Biochemist: Let's take a nanobody against a DUF1659 domain-containing protein from Lentilactobacillus and work through its mutants in turn, comparing each with the running best. Residues are numbered straight along each chain, not by an antibody scheme.
Target sequence: MSNRAWMKSNVTYTFVGEGHEKGVKHSFAHIAQNVSADQIVDFAGVLKELTGDRVIDATIATTDHVGVE
Starting nanobody: QVQLQESGGGLVQPGGSLRLSCAASGLTSSKSAVGWFRQAPGKEREFVAMINWGGGRTDYADSVKGRFTISRDNGKNTVYLQMDSLKPEDTAVYYCAAGLYLPYFAAQELLYTSWGQGTQVTVSS

Here is the predicted structure of the unmutated complex.
């Protein structure tokens, strides 16, 4: 039994393409708990199709709540 | 092409109920998601609920879990959103949307490529 519980996850992708060859970042909130690397890559594939950009990096940030009482 | 038409919106008192309907035509893939988004005045459009067309899996925003129920009528290709215990905070234009079902990303609006025109829900005394 843990006082620590998942609260939220965000994934940030880095895109490169025409007009932003140095890369541009975009974050997506409301990612479900326990998303895997394969699933993050699947979504990157959708983003590539929609934008025409290459996705060169993805990072995940997860926030947990810690009960102190 | 997928075409979506919402109905069932209206004015209701706090604590009341409404049932929204979304008539869907042109959905042919078991991998599709059909869902509801809402936009309150002055706020960004937000995910409410979805159902996977093929498998019937559902997901809900935390703010509506336990109060709203999404379901599907196989005979008419209609998706319903039963909204119970309505609160003033639920006041919004509700949009039906359809798109690709990706597990863990069901709330991502960009996956929904077909949209209805919206139906107003107002919760006020």
């Amino acid at each position: 039994m843990s006082n620590r519980a998942w609260m939220k996850s965000n994934v940030t992708y880095t895109f490169v393409g025409e007009g932003h060859e140095k890369g541009v970042k975009h974050s997506f909130a409301h990612i479900a708990q326990n998303v895997s690397a394969d699933q993050i890559v699947d979504f990157a594939g959708v983003l590539k199709e929609l934008t025409g950009d290459r996705v060169i990096d993805a990072t995940i940030a997860t926030t947990d709540h810690v009960g102190v009482e | 092409q997928v075409q979506l038409q919402e109905s069932g919106g209206g004015l209701v008192q706090p604590g009341g109920s409404l049932r929204l309907s979304c008539a869907a035509s042109g959905l042919t893939s078991s991998k599709s998601a059909v869902g509801w988004f809402r936009q309150a005045p002055g706020k960004e459009r937000e995910f409410v609920a979805m159902i996977n067309w093929g498998g019937g899996r559902t997901d809900y925003a935390d703010s509506v879990k336990g109060r709203f129920t999404i379901s599907r009528d196989n005979g008419k290709n209609t998706v319903y959103l039963q909204m119970d215990s309505l609160k003033p905070e639920d006041t919004a234009v509700y949009y039906c949307a359809a798109g690709l079902y990706l597990p863990y990303f069901a709330a991502q609006e960009l996956l929904y490529t077909s949209w209805g025109q919206g139906t107003q829900v107002t919760v006020s005394s």
How does the starting design sit?

Structural biologist: Almost entirely through CDR3. On the target, the site is a loop from Ala29 to Val35, the helical stretch from Gln39 to Leu50, and Phe28 on a neighboring strand. The binder's Leu102, Phe105, Gln108, Leu110 and Leu111 all touch the target's Phe43. Binder Tyr104 pairs backbone to backbone with target Ala32, and the Gln108 side chain hydrogen-bonds to the backbone of target Ala29. Keep in mind that the structures are models too, and every verdict on binding is computed from how a structure prediction model scored the interface, not measured.

Biochemist: Start with A107Y, in CDR3. Ala107 has only a marginal contact with the target's His30. What does a tyrosine do there?

Structural biologist: The mutant is a better predicted binder, so Tyr107 is carried forward. The new side chain lies against His30, where alanine offered very little. The likely reason is size: a large aromatic ring gives the histidine a surface to rest on.

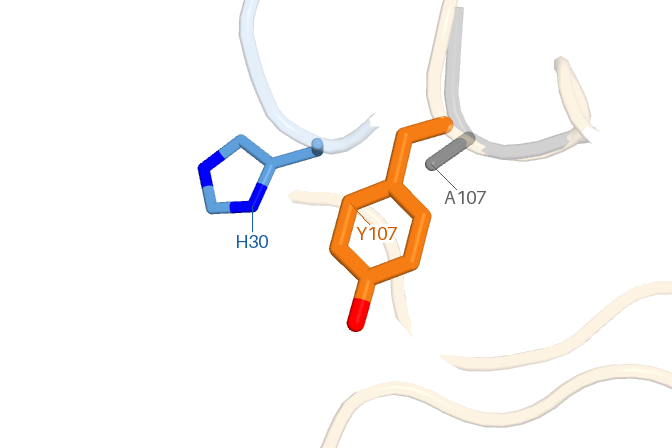
Close-up of A107Y with the target's His30; the old side chain is gray, the new one orange and the target's residues blue. Only one of the repeated predictions is pictured each time, with dashes for its possible hydrogen bonds; the text counts only contacts that most of the models share.

Biochemist: Next, Y104V, also in CDR3. Tyr104 holds the backbone pairing with target Ala32, and its side chain covers Ala32, Gln33, Val35 and Gln39. Does valine serve as well?

Structural biologist: No, this substitution is predicted to be deleterious, and Tyr104 stays. Val104 keeps the backbone pairing and still touches Ala32, Val35 and Gln39. It gains Ile31 but loses Gln33, and the neighboring Phe105 loses its contact with Val35. Those losses may account for the drop, though the contact changes are small.

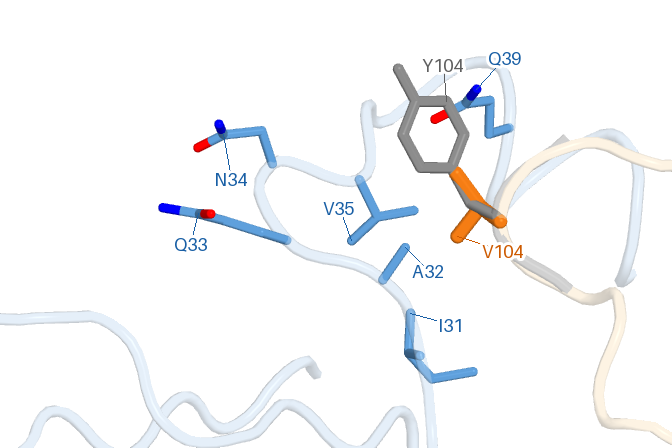
Close-up of Y104V with the target's Ile31, Ala32, Gln33, Asn34, Val35 and Gln39.

Biochemist: Now L111F, near the end of CDR3. Leu111 nestles against the target's Phe43 and Val46. Would an aromatic ring do the same job?

Structural biologist: The calculation strongly disfavors it, so Leu111 remains. The model no longer settles on a reliable way of docking this mutant, which leaves no new contacts to interpret. Perhaps phenylalanine is simply too bulky for the space leucine fills.

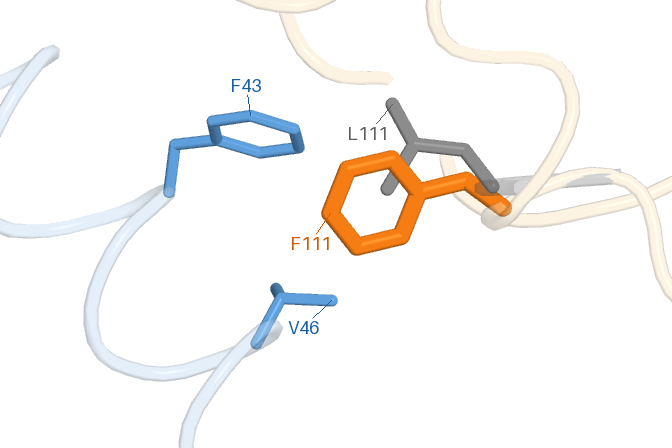
Close-up of L111F, laid onto the earlier design's pose, with the target's Phe43 and Val46.

Biochemist: The next mutant has three CDR3 substitutions: P103A, Q108V and L110F. Pro103 only grazes target Gln39. Gln108 lies against Phe28 and Phe43 and hydrogen-bonds to the backbone of Ala29. Leu110 sits among Phe28, Phe43, Leu47 and Leu50. How does the set fare?

Structural biologist: It is a much poorer predicted binder than the running best, and none of the three is kept. Again the model gives no dependable placement. One plausible contributor is Q108V, because valine's side chain cannot form the hydrogen bond that glutamine makes to Ala29. Since the three came together, the blame cannot be divided.

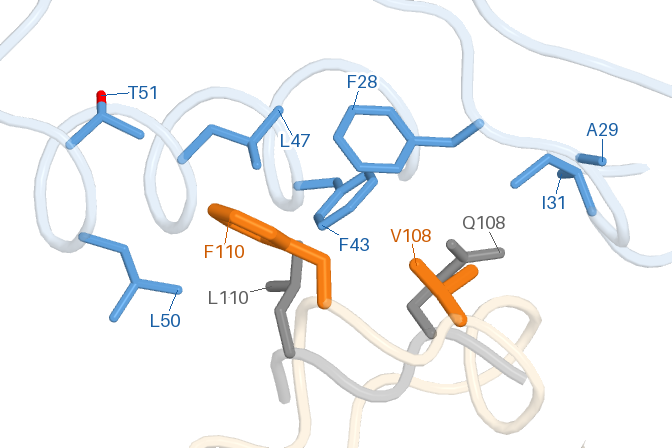
Close-up of L110F and Q108V with the target's Phe28, Ala29, Ile31, Phe43, Leu47, Leu50 and Thr51.

Biochemist: Back to position 104 with Y104G. This removes the whole side chain that touches Ala32, Gln33, Val35 and Gln39. What is left?

Structural biologist: The backbone pairing with Ala32 is left, and the mutant is favored by the calculation. Gly104 joins the running best. All the side-chain contacts disappear, so the inference is that this position serves mainly through its backbone. That doesn't explain why valine, smaller than tyrosine, did worse than tyrosine.

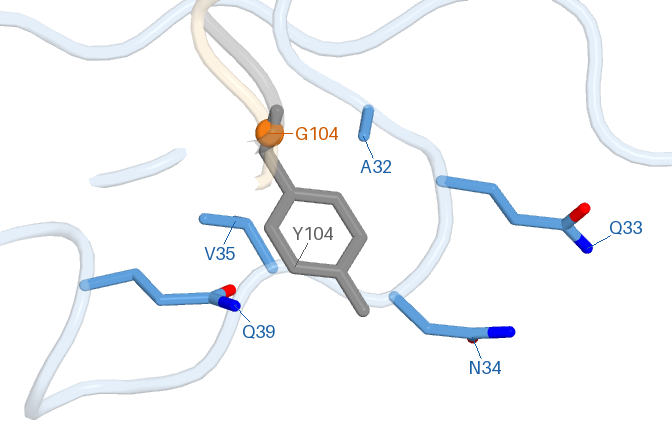
Close-up of Y104G with the target's Ala32, Gln33, Asn34, Val35 and Gln39.

Biochemist: Another triple: R57S in CDR2, with P103Y and L110E in CDR3. Arg57 has no steady contact with the target. Pro103 now rests on Gln39, and Leu110 on Phe28, Phe43 and Leu47. What happens to the running best?

Structural biologist: It improves: the triple mutant is a better predicted binder, and all three substitutions are carried forward. Tyr103 hydrogen-bonds through its side chain to the backbone of target Gln33 and lies against Val35 and Gln39. Glu110 gives up Phe28 but touches Phe43, Leu47 and Leu50. Ser57 still makes no steady contact. Tyr103's added polar and aromatic contacts may help, but nothing here separates its effect from the other two.

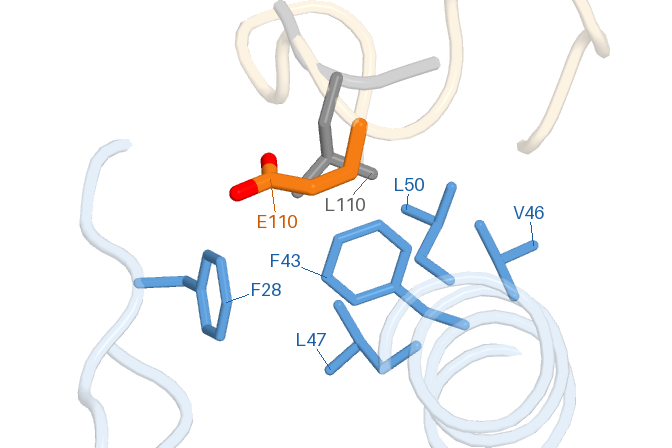
Close-up of L110E with the target's Phe28, Phe43, Val46, Leu47 and Leu50.

Biochemist: Now three neighbors in CDR3 change at once: Y103E, G104S and F105W. Tyr103 has the contacts you just described, Gly104 has its backbone pairing, and Phe105 lies against Ile31, Gln39, Ile40 and Phe43. What does the prediction say?

Structural biologist: The set is predicted to be strongly deleterious and is dropped. Yet Trp105 keeps Phe105's contacts, reaches Val11 and Tyr13 as well, and hydrogen-bonds to the backbone of Gln39. Ser104 keeps the backbone pairing and adds contacts with Val35 and Gln39. On the other side, Glu103 keeps only a hydrogen bond to Gln39, and Glu110 loses Leu47. Losing Tyr103's aromatic surface may matter, but the contacts don't settle which substitution does the harm.

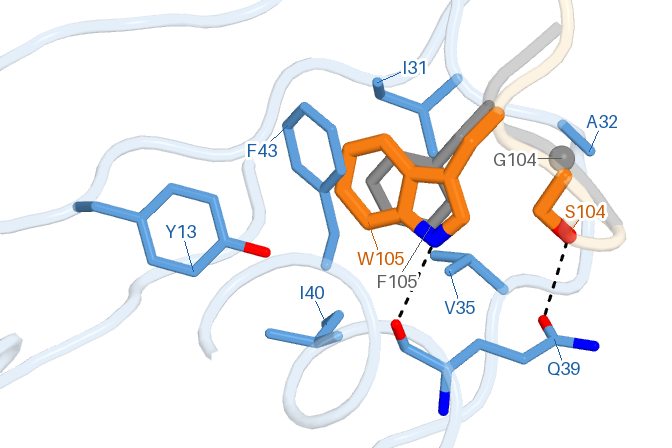
Close-up of F105W and G104S with the target's Tyr13, Ile31, Ala32, Val35, Gln39, Ile40 and Phe43.

Biochemist: L100M is at the start of CDR3, where Leu100 just reaches target Val46. Does methionine change anything?

Structural biologist: The substitution is predicted to be neutral, so the running best keeps Leu100. Met100 makes fuller contact with Val46, but this brings no predicted gain. Both side chains are hydrophobic and similar in size, which may be why the swap is tolerated.

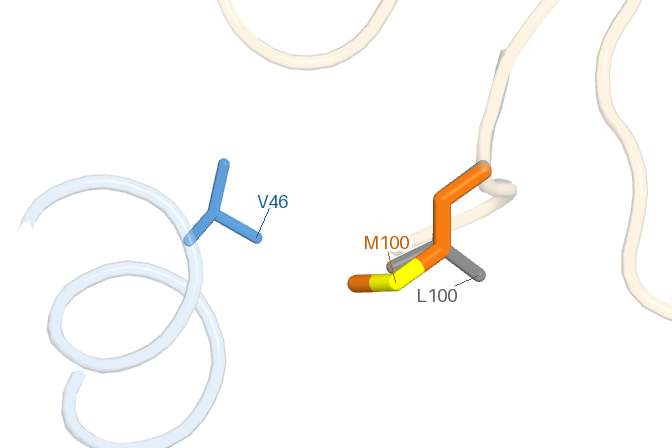
Close-up of L100M with the target's Val46.

Biochemist: The next mutant combines S32P in CDR1 with Y103P and Y107G in CDR3. Ser32 has no steady contact. Tyr103 holds Gln33, Val35 and Gln39, and Tyr107 covers His30. What follows?

Structural biologist: A much poorer predicted binder, so all three are left out. Pro103 retains only a hydrogen bond from its backbone to Gln39, while Gly107 has no steady contact at all. Pro32 doesn't touch the target either. The likely cost is the loss of two aromatic side chains, though the shares of the three substitutions remain unknown.

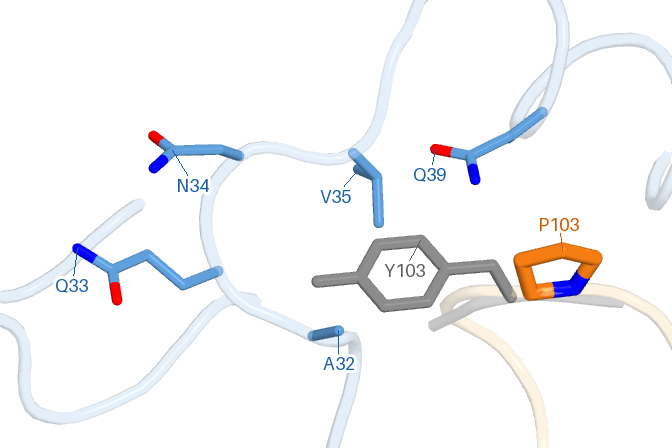
Close-up of Y103P with the target's Ala32, Gln33, Asn34, Val35 and Gln39.

Biochemist: Then test position 107 alone, with Y107A. That puts back the starting residue, but in a changed CDR3. Is the tyrosine still worth having?

Structural biologist: The calculation says so: Y107A is disfavored, and Tyr107 stays. Ala107 still touches His30, and other binder residues move in on it. Phe47 rests against it, while Asp59 and the backbone of Tyr60 form hydrogen bonds to it. Those gains don't make up for the change, perhaps because alanine lacks tyrosine's broad aromatic face.

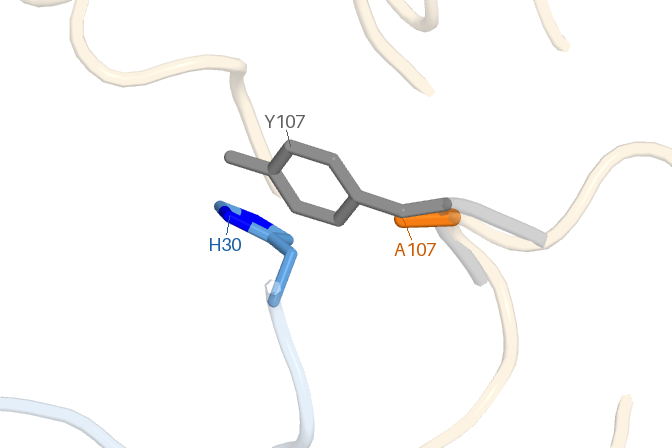
Close-up of Y107A with the target's His30.

Biochemist: And Y107S, which is small like alanine but polar?

Structural biologist: It is strongly disfavored, and Tyr107 is retained. The side chain of Ser107 hydrogen-bonds to the backbone of His30, but the tyrosine's packing there is gone. One polar contact seems a poor substitute for the aromatic surface.

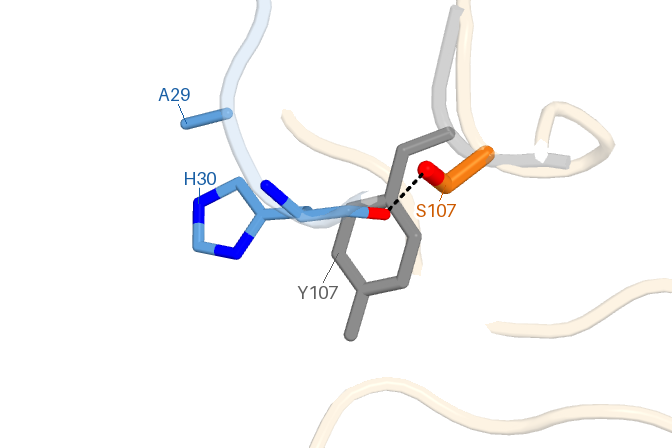
Close-up of Y107S with the target's Ala29 and His30.

Biochemist: G104R puts a long, charged side chain where Gly104 offers only its backbone pairing with Ala32. Does the extra reach help?

Structural biologist: It is predicted to be strongly deleterious, so glycine stays. On paper Arg104 looks rich: it keeps the pairing, touches Ala32, Asn34 and Val35, and hydrogen-bonds to Gln39 and to the backbones of Gln33 and Asn34. But Tyr103 loses its hydrogen bond to Gln33 and its packing against Gln39. The bulky arginine may be displacing its neighbor.

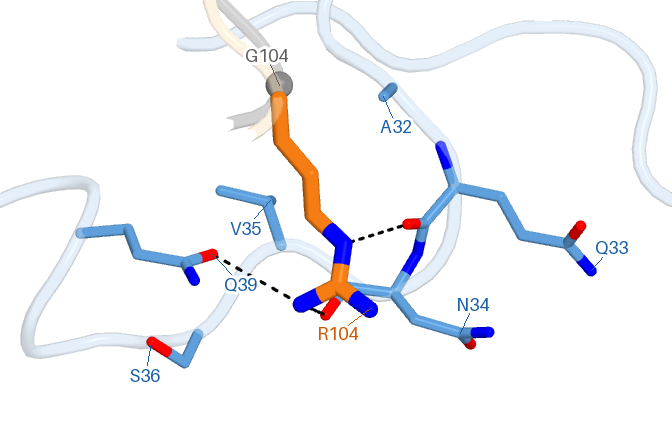
Close-up of G104R with the target's Ala32, Gln33, Asn34, Val35, Ser36 and Gln39.

Biochemist: On to L102E in CDR3. Leu102 sits against the target's Gln39, Asp42 and Phe43. How does a glutamate fare?

Structural biologist: This mutant is a far poorer predicted binder, and Leu102 remains. Glu102 loses leucine's packing and places a negative charge close to the negative Asp42. Repulsion between like charges is the natural inference.

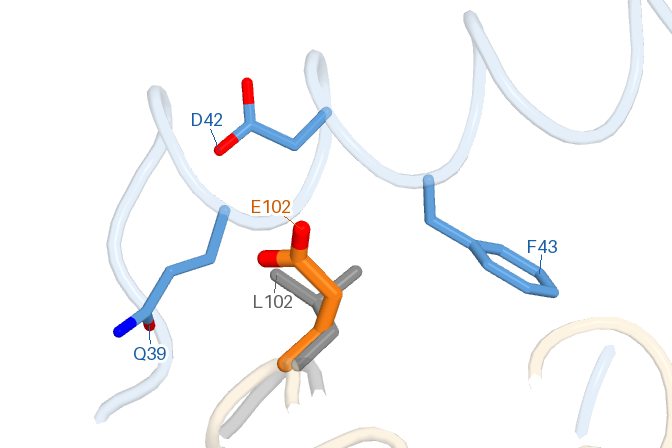
Close-up of L102E with the target's Gln39, Asp42 and Phe43.

Biochemist: The next triple is Y103V, G104Y and Y107F, all in CDR3. It brings tyrosine back at 104, shrinks the side chain at 103 and strips the hydroxyl at 107. What is the verdict?

Structural biologist: Strongly disfavored; none is adopted. Val103 keeps only a backbone hydrogen bond to Gln39. Tyr104 retains the Ala32 pairing, touches Ala32, Asn34, Val35 and Gln39, and adds a backbone hydrogen bond to Gln39. Phe107 still covers His30, and Gln108 gains Ile31. Losing Tyr103's side-chain contacts may weigh more than these gains, but the substitutions can't be judged separately.

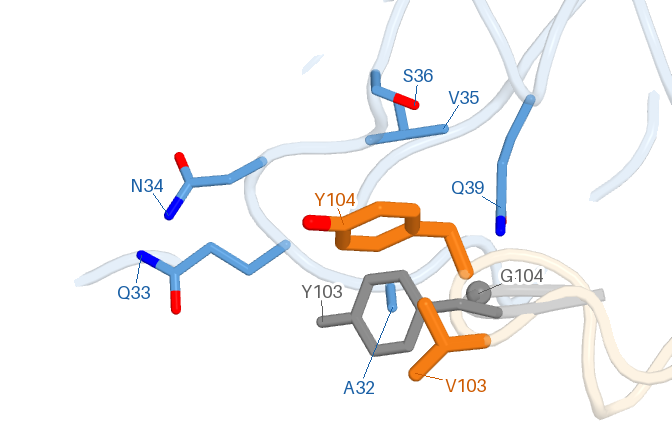
Close-up of G104Y and Y103V with the target's Ala32, Gln33, Asn34, Val35, Ser36 and Gln39.

Biochemist: L102I is a subtle one, leucine to its isomer, facing the same Gln39, Asp42 and Phe43. Is there any difference?

Structural biologist: Yes, the mutant is predicted to be beneficial, and Ile102 enters the running best. It touches the same three target residues, so the contacts don't explain the gain. Perhaps the branched shape suits the spot slightly better.

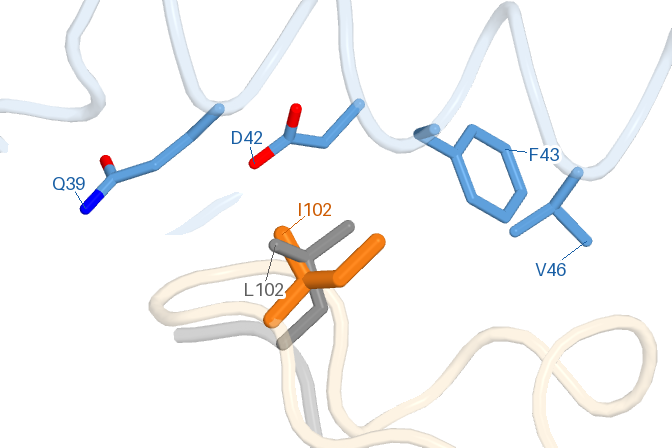
Close-up of L102I with the target's Gln39, Asp42, Phe43 and Val46.

Biochemist: And I102M, which stays hydrophobic but swaps the branched side chain for a flexible one?

Structural biologist: It is a poorer predicted binder, so Ile102 stays. Met102 still touches Asp42 and Phe43 but loses Gln39, and that smaller footprint may be the reason.

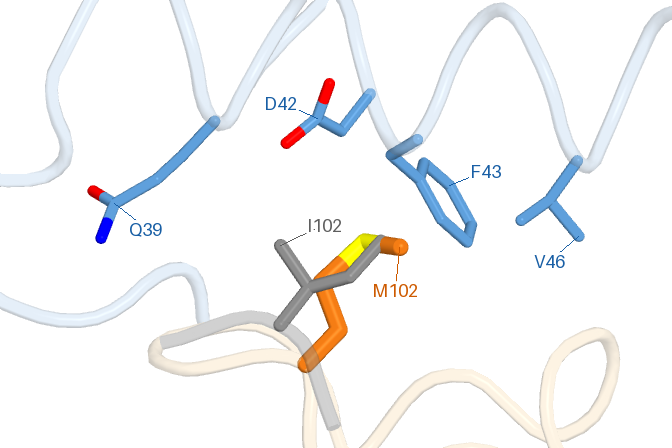
Close-up of I102M with the target's Gln39, Asp42, Phe43 and Val46.

Biochemist: So where does the running best end up?

Structural biologist: With six substitutions relative to the start: R57S, L102I, P103Y, Y104G, A107Y and L110E. It is a much better predicted binder than the starting design, and the model is confident of its interface.
Final design: QVQLQESGGGLVQPGGSLRLSCAASGLTSSKSAVGWFRQAPGKEREFVAMINWGGGSTDYADSVKGRFTISRDNGKNTVYLQMDSLKPEDTAVYYCAAGLYIYGFAYQEELYTSWGQGTQVTVSS

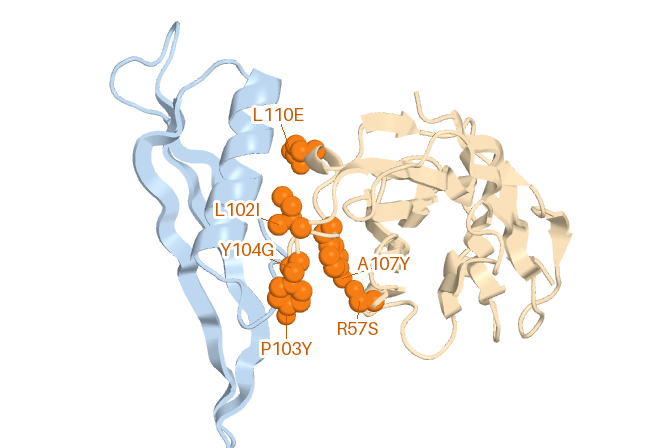
The whole final complex, with the target pale blue, the binder pale orange and the side chains that differ from the start shown as orange spheres.

Biochemist: What, then, does this target want from a binder?

Structural biologist: The predictions favor a CDR3 that surrounds Phe43 and follows the loop from Ala29 to Val35. At 102, they favor a branched hydrophobic side chain, isoleucine ahead of leucine; methionine does worse than isoleucine, and a negative charge beside Asp42 should be avoided. Position 104 favors glycine, which keeps the backbone pairing with Ala32; valine and arginine both lose out there. Position 107 wants tyrosine over His30, not alanine or serine. Leucine suits 111, and phenylalanine does not.

Other lessons are less certain, because the substitutions came in groups. Tyr103 and Glu110 arrived together in a better mutant, and every set that replaced Tyr103 did worse. Phe105 and Gln108 make broad contacts in the final design, but their replacements were never tested alone. Position 100 accepts leucine or methionine equally. Above all, don't just count contacts: Arg104 gained many and was still strongly disfavored.